Nanobody variants against a DUF559 domain-containing protein from Aliivibrio

The starting design was a 116-residue nanobody (VHH) that had no well-defined position on its target, a DUF559 domain-containing protein from Aliivibrio. Every structure and binding verdict here came from computation, and none from experiment.

Target, possibly one domain of the full protein: MTLIYNKSKHKTLRQKLRSEVPTAERVLWNKLRRNQLNVKFRRQYGIGRYVCDFYNAEYKLVIELDGDSHFTPEAENYDAIRNEYMRNLGMSVLRFTNQDIMNNINGVIEFILIHIDQLKSE

Starting design: QLQLVESGGGLVQAGGSLRLSCTASGSSYFEGWFRQGPGKEREFVAIIVVGNGYTYYADSVKGRFTISRDNAKNTLYLQMNSLKSEDTAVYYCAARDFIEIDRFVWGKGTRVTVSS

Predicted starting complex, target first:
């Protein structure tokens, strides 16, 4: 699948996010990076007009992390529009909260592996 | 909005059995059980894929626990056999909600205590 949107337009924002805080995003990235799950993920990857937290091109898998401010009505509407856009491109979207990552990282990793296994069977 | 209600927890002796239930109020894609023991992180127990019935288990429960689903009743079960003291935990039902945002929804949990 050829990517619609080049991540270079968002490089500065992605660089800032990577450099500052031990976040749920950093905790998950430490488990995904360097092909540790036998698939390649990229972080802060541009797809169309959106930037995804993590993306695997082989299975068209997007992983999104929700912060505490993510549960406002405005954020939920934006997520719905964003999710529909991703699904129209044939993407699978997995979404986890910061609490899922910080309190259940091993379960999150198992769920990601299971979801990848299901995508292989399609 | 998808809501999950667990039941079936309780006190049981080691070697015994217990069946947990979780009734969902909406549509889901994946359904599963997680648990959190005293002083431990929440961990994966079992997942079933609603559409095709595939099941996945944590190594620590394989051969002892069985996840199943009654699609007509929208109810998830966890049959727990040969229970051990290390199975003592709060067990949480979890599902992925398809309504507007594709993310996990969690129940409030049901307590299982295995006495030796």

Numbering runs sequentially along each chain and follows no antibody scheme. Every substitution was in the binder, and each variant was built on and compared with the best design so far, the incumbent.

1. Tyr56 to Asn, just past CDR2, was paired with Ile101 to Tyr in CDR3. Neither original residue had contacts that could be trusted. The substitutions were predicted to weaken binding, so the starting design stayed. The variant could not be placed reliably either, leaving no structural explanation.

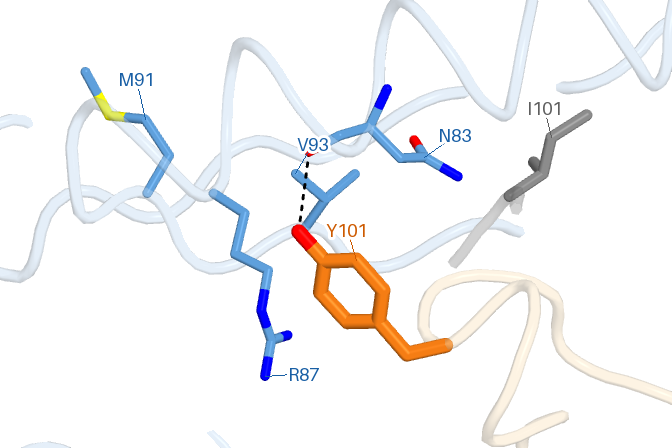
Ile101 to Tyr, with the old binder laid onto the new pose, showing the old side chain in gray, the new one in orange, and target Asn83, Arg87, Met91 and Val93 in blue. These views use one predicted model apiece and draw its polar contacts as dashes; the text goes by what most predictions agree on, which may be fewer bonds.

2. Tyr29 to Leu in CDR1 and Arg103 to Ile in CDR3 put aliphatic side chains at two positions whose partners were likewise unknown. With these in place, the target was modelled as engaged about as well as by the incumbent, and neither was kept. Neither new residue held a consistent contact with the target, which may be why the added hydrophobicity made little difference.

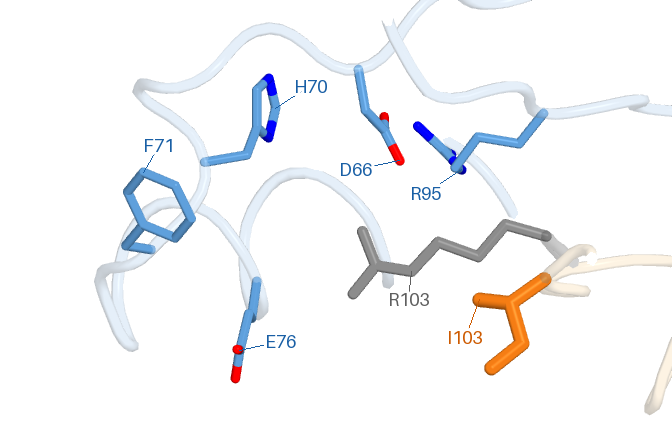
Arg103 to Ile, shown with target Asp66, His70, Phe71, Glu76 and Arg95.

3. Tyr54 to Lys in CDR2 and Asp102 to Pro in CDR3 were also made on the starting design, with its undefined contacts. Against the incumbent, predicted binding was stronger, and both were carried forward. The binder now had a definite pose. Lys54 formed a salt bridge with target Asp117, while Pro102 lay against target Asn83, Val93 and Arg95 and made a main-chain hydrogen bond with the backbone of that arginine. Proline restricts backbone motion and may have shaped CDR3 to meet this target strand, though its effect cannot be separated from that of the lysine.

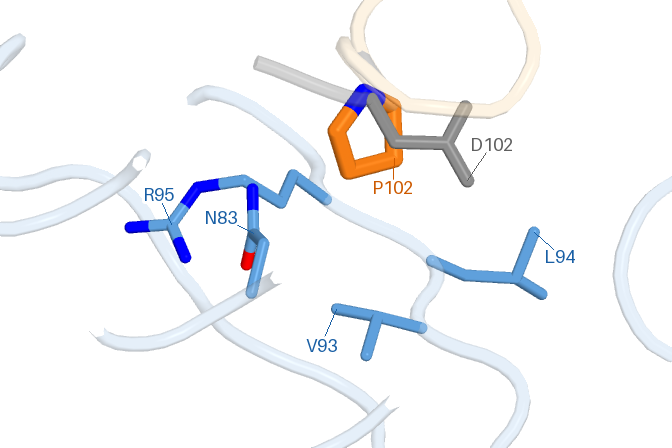
Asp102 to Pro, shown with target Asn83, Val93, Leu94 and Arg95.

4. Tyr56 to Arg came with Phe104 to Met in CDR3. Tyr56 had rested on target Ile114 and Asp117 and hydrogen-bonded to Asp117 and Gln118, while Phe104 had met target Phe111 on the same helix. The substitutions were predicted to weaken binding greatly and were dropped. No dependable pose remained. Arginine might look like a good partner for an aspartate, but two flexible chains probably could not replace the packing of two flat rings.

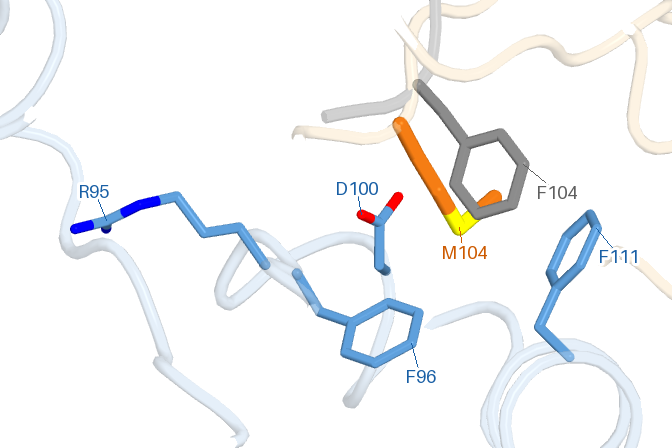
Phe104 to Met, shown with target Arg95, Phe96, Asp100 and Phe111.

5. Tyr56 to Asn and Phe104 to Pro replaced the same two rings, which had covered target Phe111, Ile114, Asp117 and Gln118 between them. With this pair, the target was expected to be engaged far less well than by the incumbent, and the binder's placement became uncertain. Asparagine can hydrogen-bond but likely lacked the reach of tyrosine, and proline may have distorted the end of CDR3.

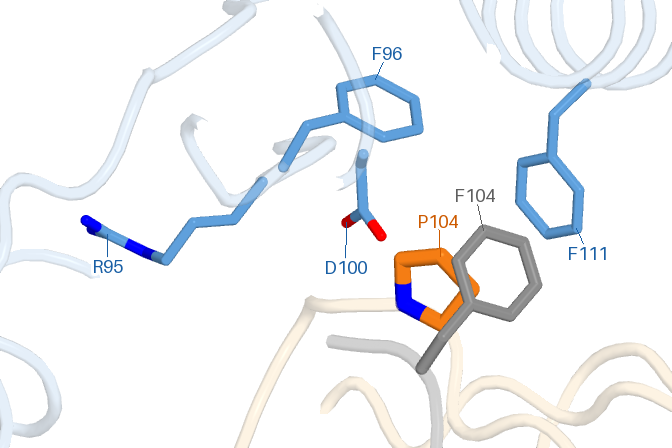
Phe104 to Pro, shown with target Arg95, Phe96, Asp100 and Phe111.

6. Phe30 to Tyr in CDR1 was combined with Glu100 to Asp in CDR3. Phe30 had sat against target Phe111 and Gln118, and Glu100 had only grazed target Asn83. Compared with the incumbent, computed binding was much stronger, and both substitutions were kept. Tyr30 preserved the ring contacts and added packing and a hydrogen bond with target His115. Asp100 had no lasting contact, and binder Arg103 came close to the like-charged target Arg95. The new hydroxyl seems the likeliest source of the gain, although it was not tested alone.

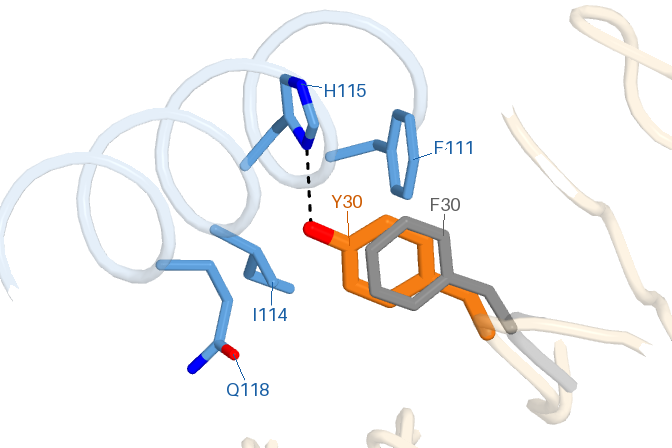
Phe30 to Tyr, shown with target Phe111, Ile114, His115 and Gln118.

7. Tyr30 to Val and Tyr56 to Phe altered two tyrosines on the target helix, the first hydrogen-bonded to its His115 and the second to its Asp117 and Gln118. Together they were predicted to weaken binding sharply, and the incumbent stood. The variant had no convincing pose. Both hydroxyls and one ring disappeared at once, and any of those losses could have mattered.

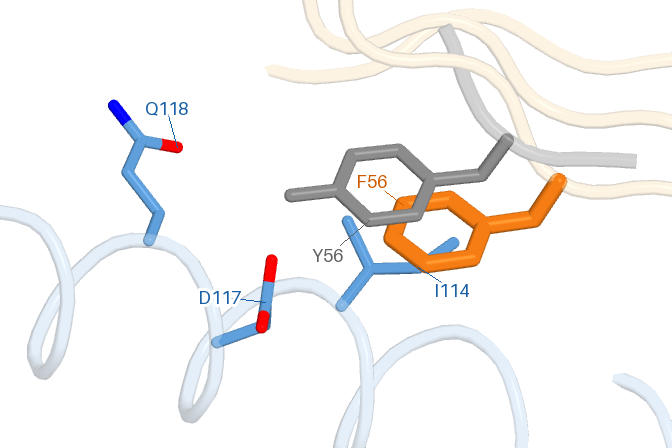
Tyr56 to Phe, shown with target Ile114, Asp117 and Gln118.

8. Tyr30 to Ser was paired with Lys54 to His. Tyr30 had contacted target Phe111, His115 and Gln118, whereas Lys54 by now only brushed target Asp117 and Gln118. With these substitutions, modelled engagement was far poorer than the incumbent's, and the binder could not be positioned with confidence. Serine retains a hydroxyl but holds it close to the backbone, so it probably could neither reach the histidine nor fill the space left by the ring.

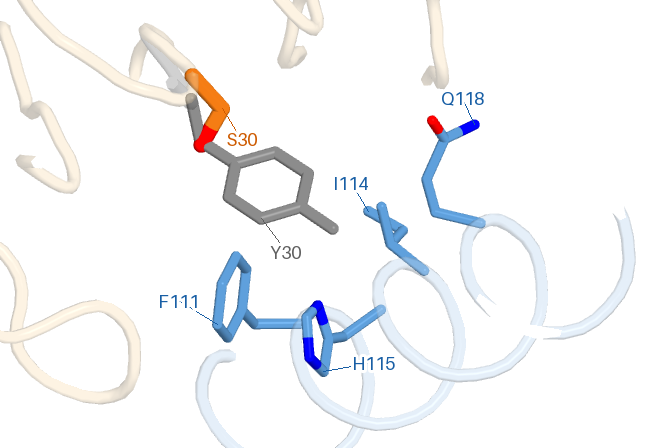
Tyr30 to Ser, with the variant laid onto the earlier design's pose, shown with target Phe111, Ile114, His115 and Gln118.

9. Tyr30 to Asn came with Ile99 to Gln in CDR3. The tyrosine had the same helix contacts, and Ile99 had made only glancing contact with target Arg87. Relative to the incumbent, predicted binding was much weaker. There was no trustworthy pose to inspect, but the result fitted the idea that a small polar group could not stand in for the ring at position 30.

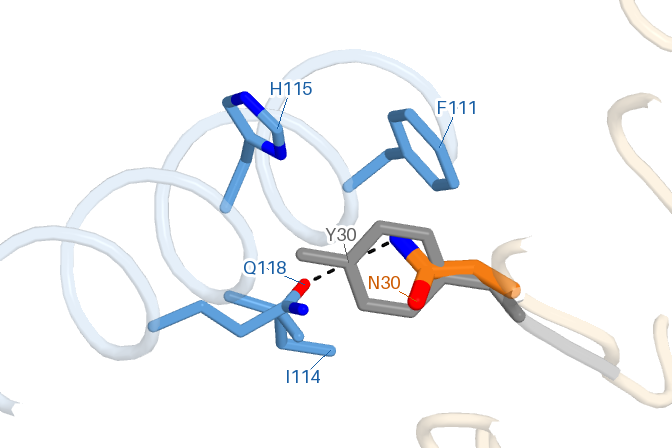
Tyr30 to Asn, shown with target Phe111, Ile114, His115 and Gln118.

10. Ile47 to Tyr, at the start of CDR2, was combined with Ile99 to Gly. Ile47 had nestled against target Phe111 and Ile114, and Ile99 had lightly touched target Arg87. The substitutions were predicted to weaken binding severely and were discarded. Tyr47 met the same two partners, Gly99 had no stable contact, and binder Asp100 now touched target Ala80, so the contacts did not explain the loss. Crowding by the larger ring or a looser CDR3 were both possible.

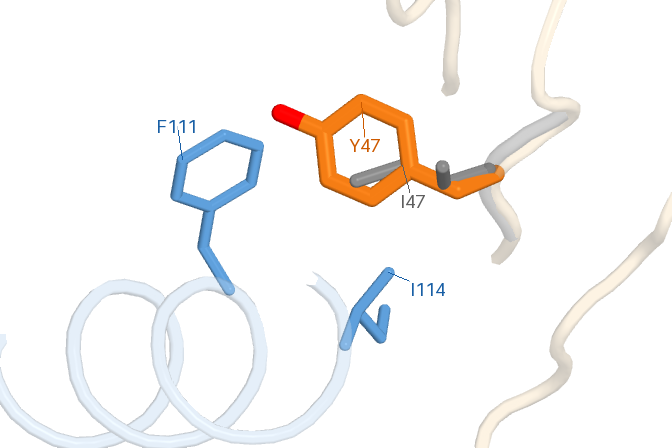
Ile47 to Tyr, shown with target Phe111 and Ile114.

11. Pro102 to Asp restored a starting residue, alongside Phe104 to Met. Pro102 had leaned on target Arg95 and shared a backbone hydrogen bond with it, and Phe104 had touched target Phe111. With the pair in place, the target was predicted to be engaged far more weakly than by the incumbent. Yet Asp102 packed and formed a salt bridge with target Arg95, without the backbone bond, and Met104 still reached target Phe111. The charge pair apparently could not make up for losing proline's rigidity, the aromatic ring, or both.

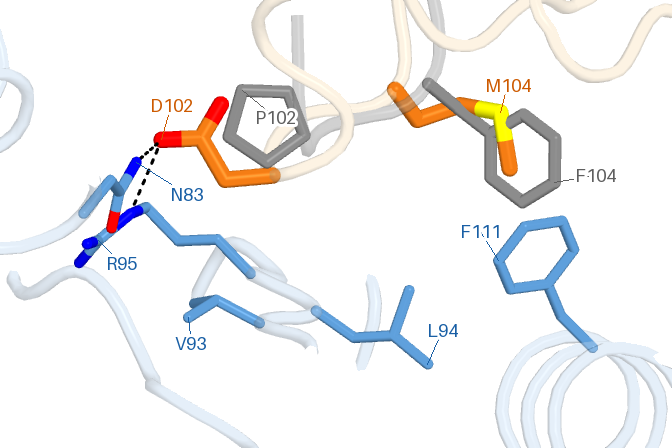
Pro102 to Asp and Phe104 to Met, shown with target Asn83, Val93, Leu94, Arg95 and Phe111.

12. Tyr30 to Ser and Tyr56 to Lys exchanged the rings that had packed and hydrogen-bonded along the target helix from Phe111 to Gln118. Against the incumbent, computed binding was far weaker, and no clear pose emerged. Lysine could in principle pair with target Asp117, but that was probably a poor trade for the two tyrosines.

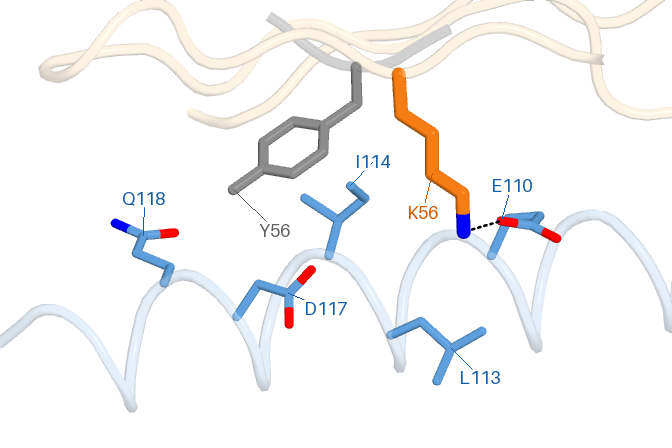
Tyr56 to Lys, shown with target Glu110, Leu113, Ile114, Asp117 and Gln118.

13. Tyr30 to Trp was paired with Asn52 to Ser in CDR2. The old residues had hydrogen-bonded to target His115 and Gln118, respectively. These substitutions were predicted to weaken binding greatly, and the binder's position was left unresolved. Tryptophan is aromatic but bulkier, with its donor in a different place, so it may have fitted poorly. The shorter serine may also have fallen short of the glutamine.

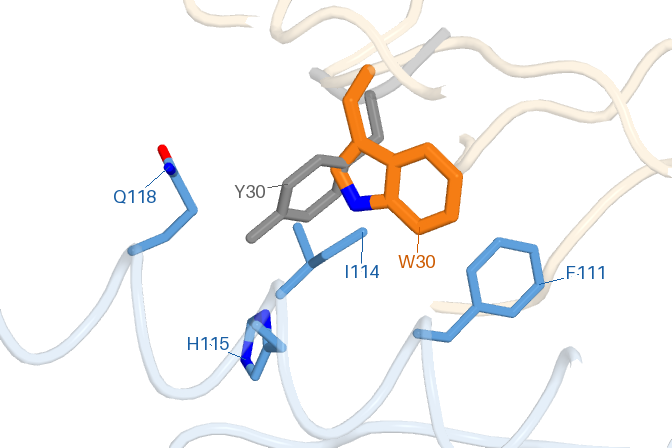
Tyr30 to Trp, shown with target Phe111, Ile114, His115 and Gln118.

14. Tyr30 to Phe and Ile99 to Met changed the partner of target His115 and the residue skimming target Arg87. With both present, modelled engagement fell far below that of the incumbent, which was retained. Phe30 still lay on target Phe111 and Gln118 but no longer contacted His115. Met99 made a backbone hydrogen bond to target Arg87, and binder Arg103 no longer sat close to target Arg95. Since those last two changes looked harmless or helpful, the missing hydroxyl was the most plausible cause, in line with variant 6.

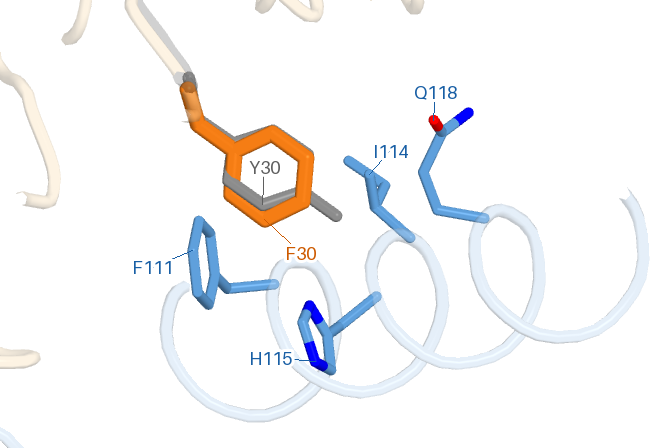
Tyr30 to Phe, shown with target Phe111, Ile114, His115 and Gln118.

15. Arg96 to Tyr and Asp100 to Glu both lay in CDR3. Arg96 had touched target Phe111 and hydrogen-bonded to the backbone of target Arg95, while Asp100 had no regular partner. Set against the incumbent, predicted binding was stronger, and both were carried forward. Tyr96 kept both interactions and added packing on target Leu94, as did binder Phe98, and Glu100 made a backbone hydrogen bond to target Asn83. Binder Pro102 lost its backbone bond, and binder Arg103 lost both a salt bridge with target Asp66 and its like-charge approach to target Arg95. Better hydrophobic cover of the strand may have outweighed the lost bonds, though neither substitution was isolated.

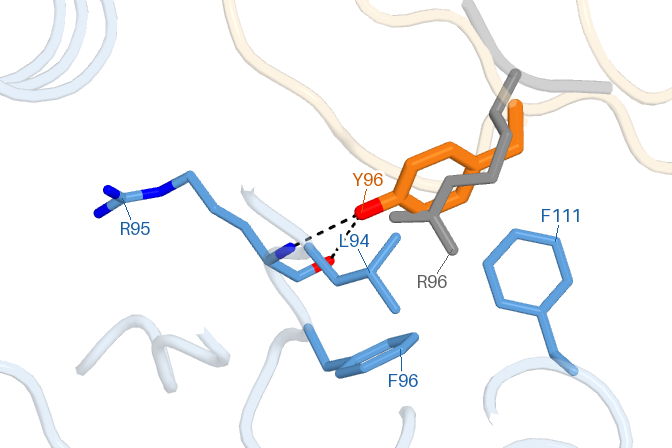
Arg96 to Tyr, shown with target Leu94, Arg95, Phe96 and Phe111.

16. Val49 to Asn in CDR2 came with Arg103 to Gly. Val49 had rested against target Gln118, and Arg103 had only faint contact with target Glu76 and Arg95. The substitutions were predicted to leave binding about as it was, so the incumbent stayed. Asn49 kept the packing and added a hydrogen bond to target Gln118, Gly103 just reached target Arg95, and binder Pro102 picked up target Val93. The extra hydrogen bond may simply have replaced one to water.

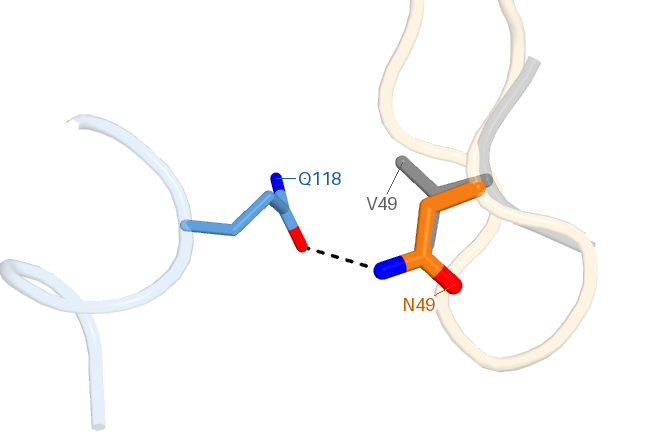
Val49 to Asn, shown with target Gln118.

The best design overall was variant 15, with a confidently modelled interface and far stronger predicted binding than the start. Its net substitutions were Phe30 to Tyr, Tyr54 to Lys, Arg96 to Tyr and Asp102 to Pro.

Final design: QLQLVESGGGLVQAGGSLRLSCTASGSSYYEGWFRQGPGKEREFVAIIVVGNGKTYYADSVKGRFTISRDNAKNTLYLQMNSLKSEDTAVYYCAAYDFIEIPRFVWGKGTRVTVSS

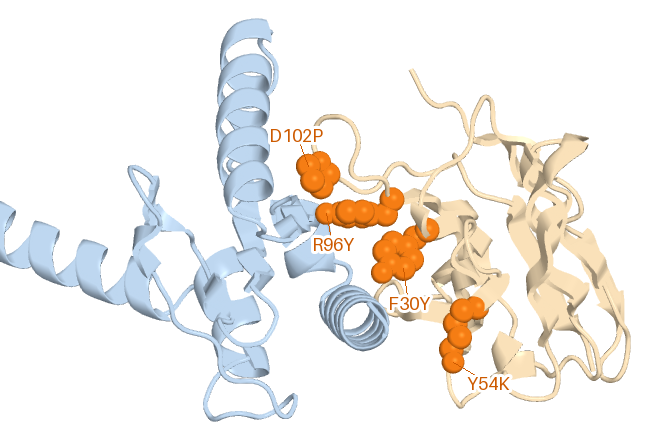
The whole final complex, with the target in pale blue, the binder in pale orange, and side chains that differ from the start as orange spheres.

The predictions favored a binder that covered target Phe111 and Ile114 with hydrophobic side chains and hydrogen-bonded to His115, Asp117 and Gln118 on the same helix. Tyrosine at binder positions 30 and 56 did both jobs, supported by Phe44, Ile47, Asn52 and Phe104. Binder Phe34 and Arg42, never varied, extended the interface around target Asn104. Along the target strand at Leu94 and Arg95, the favored CDR3 offered aromatic rings at 96 and 98 and a proline at 102.

Binder positions 29, 49 and 103 appeared tolerant, and the salt bridge from Lys54 did not persist. Bearing in mind that every substitution was tested in a pair, the predictions argued against shrinking or enlarging Tyr30, removing the hydroxyl at 30 or 56, adding bulk at 47, and trading the rings at 56, 102 or 104 for flexible or charged side chains, even where a salt bridge seemed available.